The target was a DUF1292 domain-containing protein from Paenibacillus.

Target sequence: MNDNLVPVPLERLKETFGNEIELVAEDGRPEVYEIKAEFQLGPHVYASLQSAAMAKEQEVELFRVILSDSGEPQLETIEDDEEWELAAEAYDDLLFAGDEMP

Starting minibinder sequence: SERERLYAEAVRAAGEGEEAFERALERLLAKGYDADRVIRRVRKLVMYYRPDKISEERFMELAERVRRRLQ

Here is the predicted structure of the unmutated complex.
């Protein structure tokens, strides 16, 4: 994976689900997450999501976005530490570009 | 996740004081992730969210101090 890759924003999740998506927590209960961003980074698509509880601590969660057999977007855990860090840094870059540092 | 929570804690701690920041950064680095990548990301987040609290030069001094403690 090339560290020089630039994230390209996408809106596929929001077009499919709106501004929020419901995920099933480990206890089987649904939890609502705001879709903060979706972006292409090299060969992969990622998304950053944030629940209300996470927002209180300015925490986000990163997922890989894949397409189901029917073509519907789904979220997948990023298990590789290097991939996770690259995706997180790419999200930061999108955030900073939209807000322009002084 | 625990990793993202620890990043958020380090950024928040940068606004609280240098001792708090060092403790938070130490907890994150102690998890065993790639230290260069962690410090790079924390620096960018701190400079973005807490620009008036720690200069970039001071950040690097504090980060190096924490790295030495963990060696």

All structures and outcomes here were computed, with each verdict resting on a prediction model's score for the interface and not on an experiment.

## Position 50

The first variant changed R to Y at position 50, in a loop of the binder, and was superior to the starting design by the score. Both side chains only grazed the target's Q58, so the local contacts did not explain the gain. Elsewhere, the binder's R12, R37 and L45 gained contacts with the target's Q58, E85 and F96, respectively, while binder Y33 lost touch with target D81. This variant became the current lead.

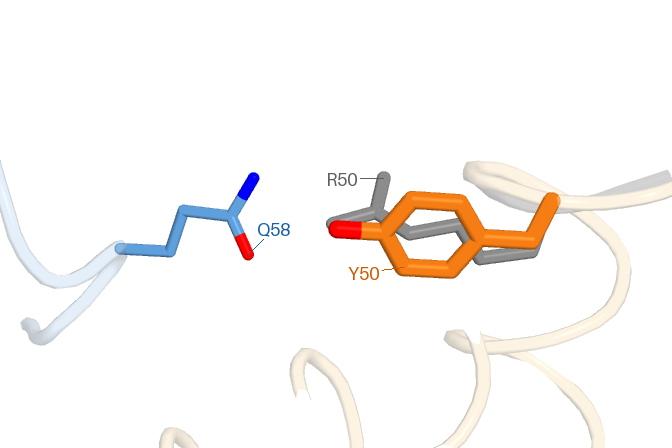
R to Y at binder position 50 beside target Q58, with the old side chain in gray, the new one in orange and target residues in blue. These views use one predicted model apiece and draw its polar contacts as dashes; the description keeps to bonds found in a majority of the models.

## Position 4

With E to A at position 4, in the binder's first helix, the modelled interaction got stronger. The glutamate had lain against the target's E59, V60 and W84, whereas alanine kept only the contact with E59. Binder R41 also stopped touching target E89. Removing a negative charge beside an acidic residue, or simply relieving crowding, may have been worth more than the lost contacts. A4 joined Y50 in the current lead.

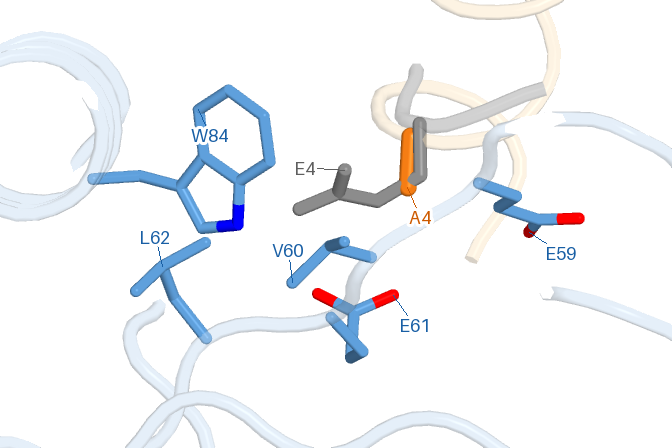
E to A at binder position 4, with target E59, V60, E61, L62 and W84.

## Positions 44 and 48

Two changes in the binder's third helix, K to R at position 44 and Y to H at position 48, were together predicted to boost binding. R44 preserved the lysine's salt bridge to target D93 and its contact with F96, but not the one with D92. H48, like the tyrosine, rested against target F96 and D99 and hydrogen-bonded to D99, though it no longer reached M101. Binder A4 also eased away from target E59.

Both changes conserved the local chemistry, a cation beside an aspartate and a polar ring beside a phenylalanine. The contacts did not account for the improvement, and neither change could be credited alone. Both were carried into the current lead.

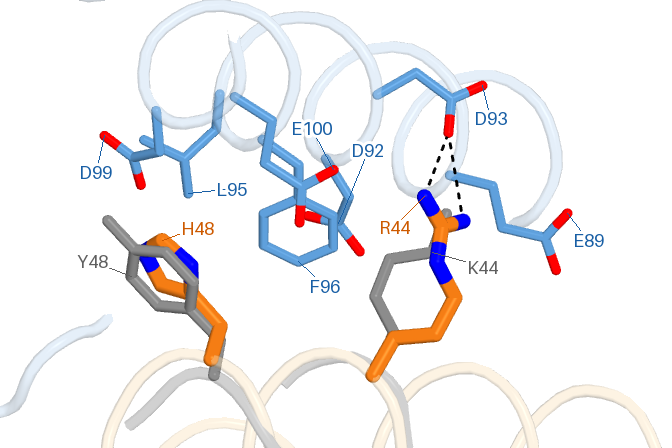
K to R at binder position 44 and Y to H at position 48, with target residues including D92, D93, F96 and D99.

## Position 1

Changing S to V at position 1, the binder's N terminus, was predicted to be harmful. Serine had hydrogen-bonded to the target's E61 through both its backbone and its side chain. Valine, which has no hydroxyl to offer a carboxylate, kept only the backbone bond. That loss was the likely cost, and the current lead retained S1.

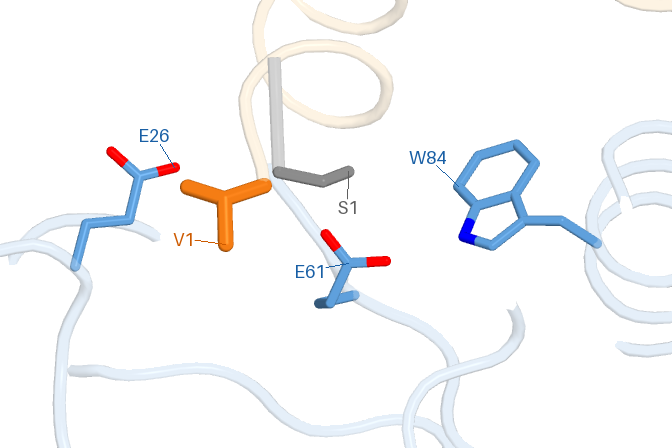
S to V at binder position 1, with target E26, E61 and W84.

## Glutamine at position 4

The variant with A to Q at position 4 was far inferior to the current lead by the score. Alanine had only brushed the target's E59, V60, E61 and W84. Glutamine pressed against E59, V60 and W84 and hydrogen-bonded to the V60 backbone, but binder R37 lost its salt bridge to target E82. Since glutamine is about the size of glutamate but uncharged, the result suggested that bulk was a liability here even without a negative charge. A4 stayed.

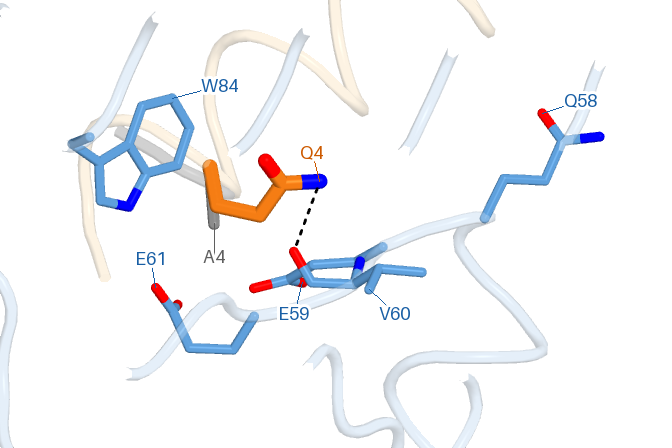
A to Q at binder position 4, with target Q58, E59, V60, E61 and W84.

## Positions 1 and 4

Combining S to V at position 1 with A to Q at position 4 made the modelled interaction much weaker. V1 had neither of serine's hydrogen bonds to target E61. Q4 again bonded to the backbone of target V60 and lay against V60, E61 and W84. Farther away, binder Y50 lost a hydrogen bond that it made to target Q58 in the current lead. Each change had been unfavorable alone, and pairing them rescued neither.

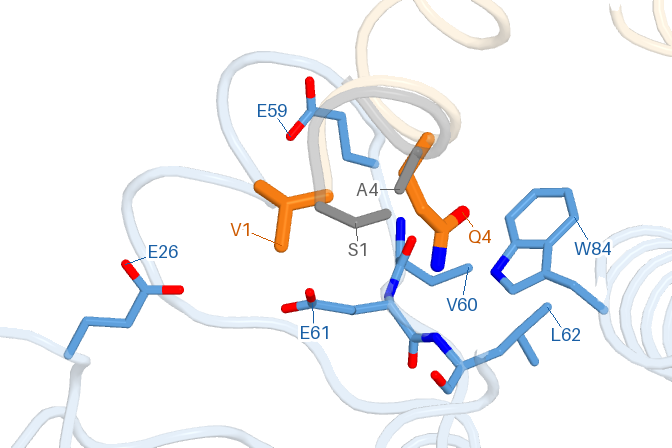
A to Q at binder position 4 and S to V at position 1, with target residues including E59, V60, E61 and W84.

## Positions 7 and 40

Y to R at position 7, together with R to S at position 40, was predicted to diminish binding sharply. In the current lead, Y7 on the first helix lay against the target's W84 and E85 and hydrogen-bonded to E85, while R40 on the third helix formed a salt bridge with target E89. The model could not place the variant reliably, so its new contacts were unknown. Losing the aromatic ring, the charge pair or both could have been responsible, and the variant was set aside.

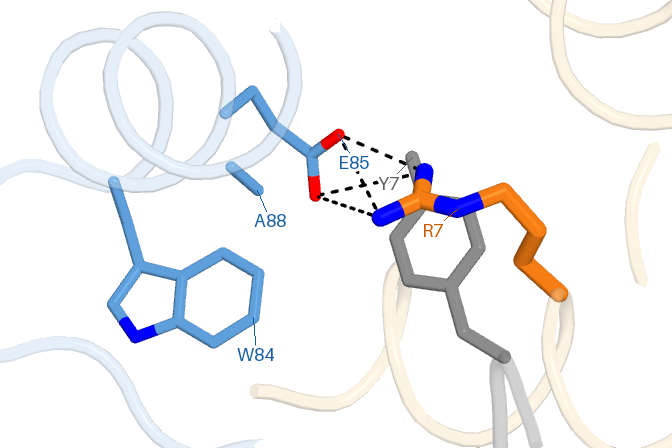
Y to R at binder position 7, with target W84, E85 and A88.

## Positions 12 and 33

The next variant carried R to Q at position 12 and Y to F at position 33, and it was markedly inferior by the score. R12, on the first helix, had held the target's E57 through a salt bridge, a hydrogen bond to its backbone and close packing. Q12 kept only the packing. In a binder loop, Y33 had leaned on target D81, which F33 scarcely reached.

Binder A4, R44 and Y49 gained contacts, but the links from binder R37, H48 and Y50 to target E82, D99 and Q58 were reduced or lost. Giving up the charge pair with E57 was a plausible cause, although the two changes were not separated. Neither was kept.

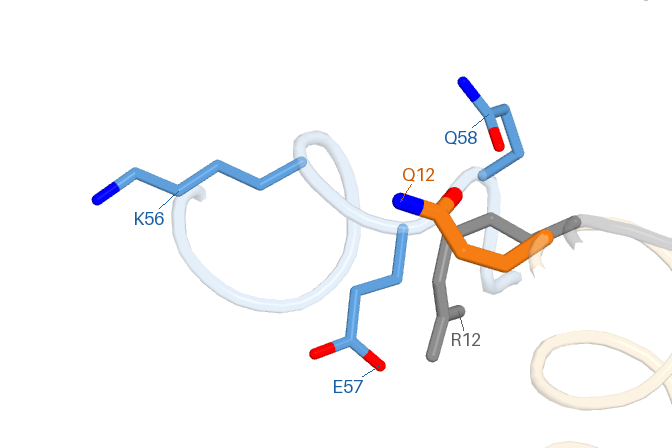
R to Q at binder position 12, with target K56, E57 and Q58.

## Position 3

Changing R to F at position 3, in the first helix, was predicted to be very harmful. The arginine had formed salt bridges with the target's D81 and E85 while lying against D81 and W84. No dependable arrangement of the complex emerged with phenylalanine. Its ring might have suited the tryptophan, but it could not pair with either carboxylate, which probably mattered more. The current lead kept R3.

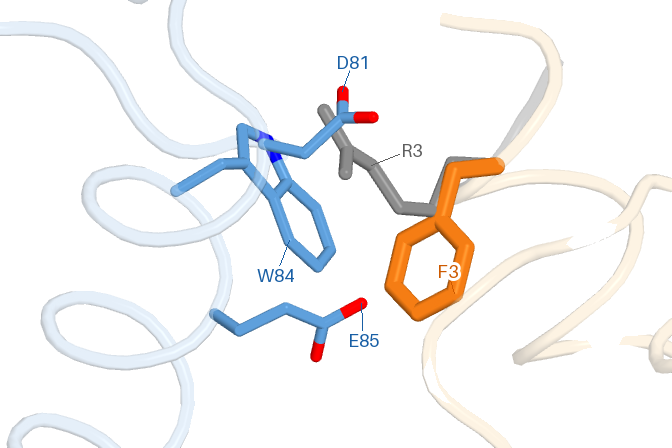
R to F at binder position 3, with the variant laid onto the earlier design's pose beside target D81, W84 and E85.

## Tryptophan at position 4

The modelled interaction became far weaker with A to W at position 4. Alanine had sat just at the edge of contact with the target's E59, V60, E61 and W84, and with the largest side chain in its place the binder's position became uncertain. Taken with glutamate and glutamine, this suggested that the site left little useful room beyond a methyl group. Alanine remained.

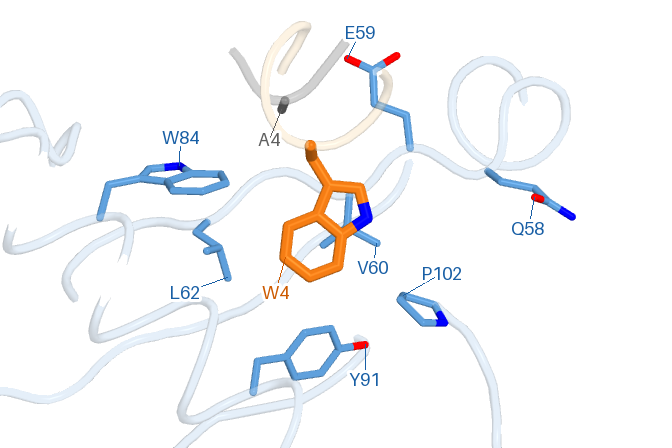
A to W at binder position 4, with target residues including E59, V60, L62 and W84.

## Position 41

R to M at position 41, in the third helix, was predicted to diminish binding greatly and was not adopted. R41 had rested on the target's A88 and formed a salt bridge with D92. The methionine variant gave no trustworthy model of the complex. Methionine resembles the long nonpolar stem of arginine but lacks its charged tip, so the result pointed to the pairing with D92 as the important feature.

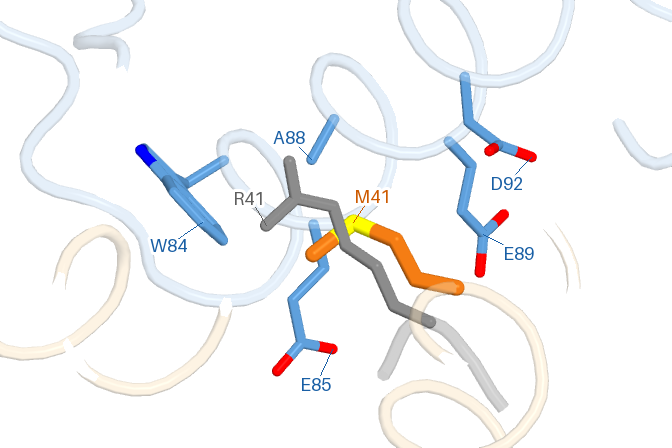
R to M at binder position 41, with target W84, E85, A88, E89 and D92.

## Lysine at position 3

Changing R to K at position 3 was predicted to be harmless, leaving the score about level. Lysine reproduced the salt bridges to the target's D81 and E85 and the contact with W84, and it added a hydrogen bond to the D81 backbone. Binder A4 gained a contact with target W84, while binder R37 lost its salt bridge to target E82. Set beside the phenylalanine variant, this implied that the position needed a long, positive side chain and that either kind would serve. With no clear gain, the current lead kept arginine.

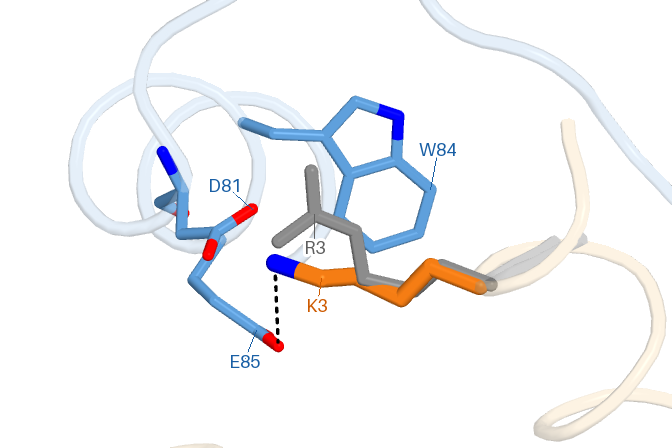
R to K at binder position 3, with target D81, W84 and E85.

## Positions 40 and 48

A variant with R to I at position 40 and H to F at position 48 was far inferior by the score. It could not be positioned on the target with any certainty. Isoleucine had no charge to replace the salt bridge from R40 to target E89. Phenylalanine offered a ring for target F96 but could not supply the hydrogen bond from H48 to target D99. Either loss may have contributed, and both changes were dropped.

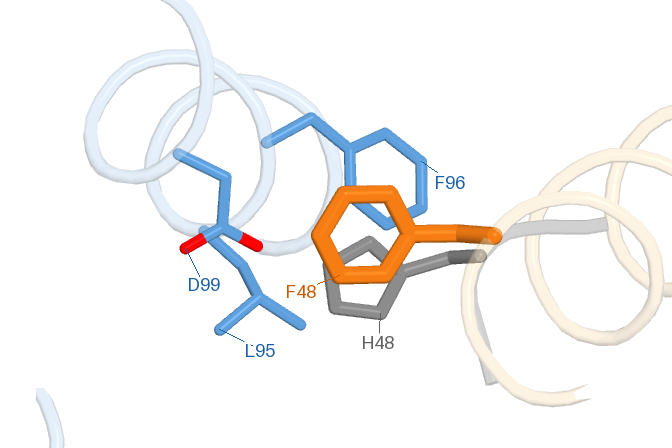
H to F at binder position 48, with the variant laid onto the earlier design's pose beside target L95, F96 and D99.

## Position 44

With R to Y at position 44, the modelled interaction got much weaker. R44 had combined a salt bridge to the target's D93 with packing against F96, and the tyrosine variant's contacts were too uncertain to read. Lysine and arginine had both made that salt bridge, which suggested that a neutral ring could not stand in for a positive charge, even next to an aromatic residue. R44 was retained.

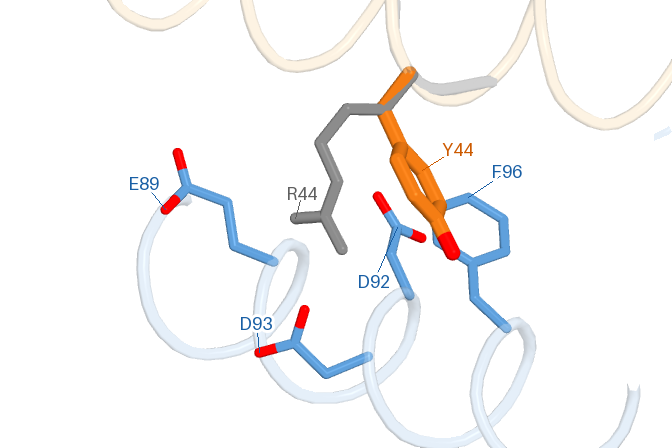
R to Y at binder position 44, with the variant laid onto the earlier design's pose beside target E89, D92, D93 and F96.

## Asparagine at position 1

S to N at position 1 was predicted to diminish binding. Asparagine kept the backbone hydrogen bond to the target's E61 and lay against that residue, and binder A4 gained a contact with target W84. Like valine, however, it failed to make serine's side-chain hydrogen bond. Polarity alone seemed insufficient, perhaps because the short hydroxyl-bearing side chain had the right reach. The current lead was unchanged.

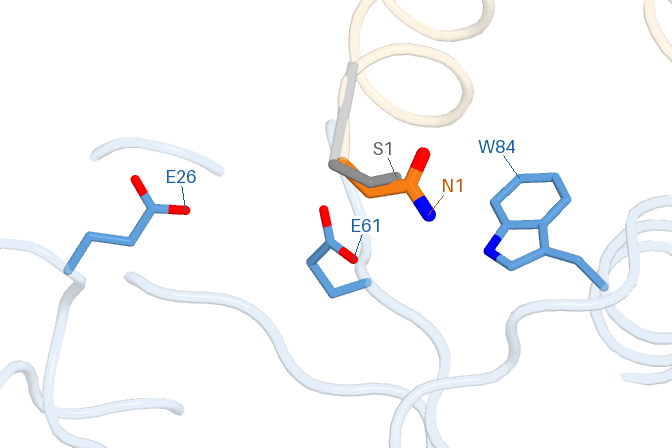
S to N at binder position 1, with target E26, E61 and W84.

## Positions 41 and 48

Together, R to Q at position 41 and H to N at position 48 were predicted to be highly harmful, and neither was taken forward. The model found no convincing placement for the binder. Glutamine lacked the charge that R41 had presented to target D92, and asparagine lacked the ring that H48 had set against target F96 and D99. The outcome agreed with that of methionine at position 41, but it left the effect of N48 unresolved.

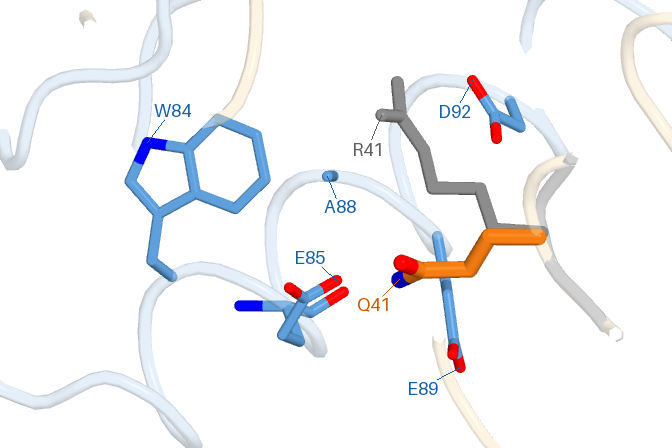
R to Q at binder position 41, with the variant laid onto the earlier design's pose beside target W84, E85, A88, E89 and D92.

## Positions 8 and 48

Introducing A to R at position 8 and H to R at position 48 yielded a variant much inferior by the score. A8, on the first helix, had fitted against the target's E59, while H48 had touched target F96 and hydrogen-bonded to D99. The new contacts could not be modelled reliably. Although both arginines were introduced near acidic residues, crowding at position 8 or loss of the ring at position 48 may have outweighed any attraction. The variant was discarded.

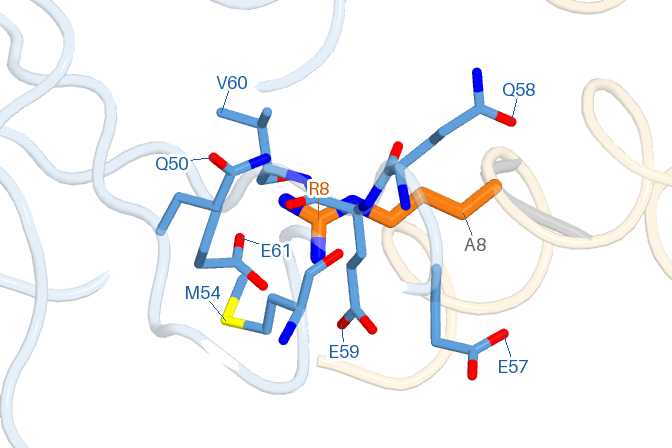
A to R at binder position 8, with the variant laid onto the earlier design's pose beside target residues including E57, Q58, E59 and V60.

## The best design and the target's preferences

The best design carried R to Y at position 50, E to A at position 4, K to R at position 44 and Y to H at position 48. It was far superior to the start by the score, and its interface was predicted with confidence.

Final sequence: SERARLYAEAVRAAGEGEEAFERALERLLAKGYDADRVIRRVRRLVMHYYPDKISEERFMELAERVRRRLQ

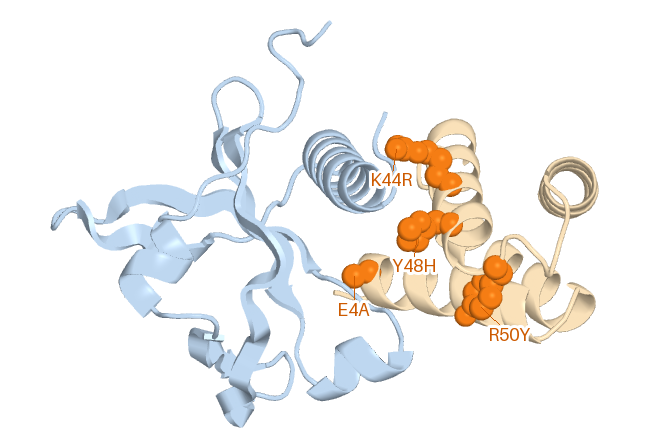
The whole final complex, with the target in pale blue, the binder in pale orange and the side chains that differ from the start as orange spheres.

The predictions favored a binder that met this acidic surface with well-placed positive charges. The clearest cases were R or K at position 3 for target D81 and E85, R41 for target D92, and R44 for target D93. Binder R12 and R40 paired with target E57 and E89, but were changed only alongside other residues. Binder R37, which bridged target E82 and E89, was never varied.

Among these charges, the favored design set rings against the target's aromatic residues: Y7 on W84 with a hydrogen bond to E85, and H48 on F96 with a hydrogen bond to D99, supported by L45 on F96. Neither ring was tested in isolation. The predictions also preferred tyrosine to arginine at position 50 beside target Q58, serine at position 1 for target E61, and alanine at position 4. They argued against bulk at position 4, against trading salt bridges for neutral side chains, and against assuming that extra arginines or extra contacts would help wherever they were placed.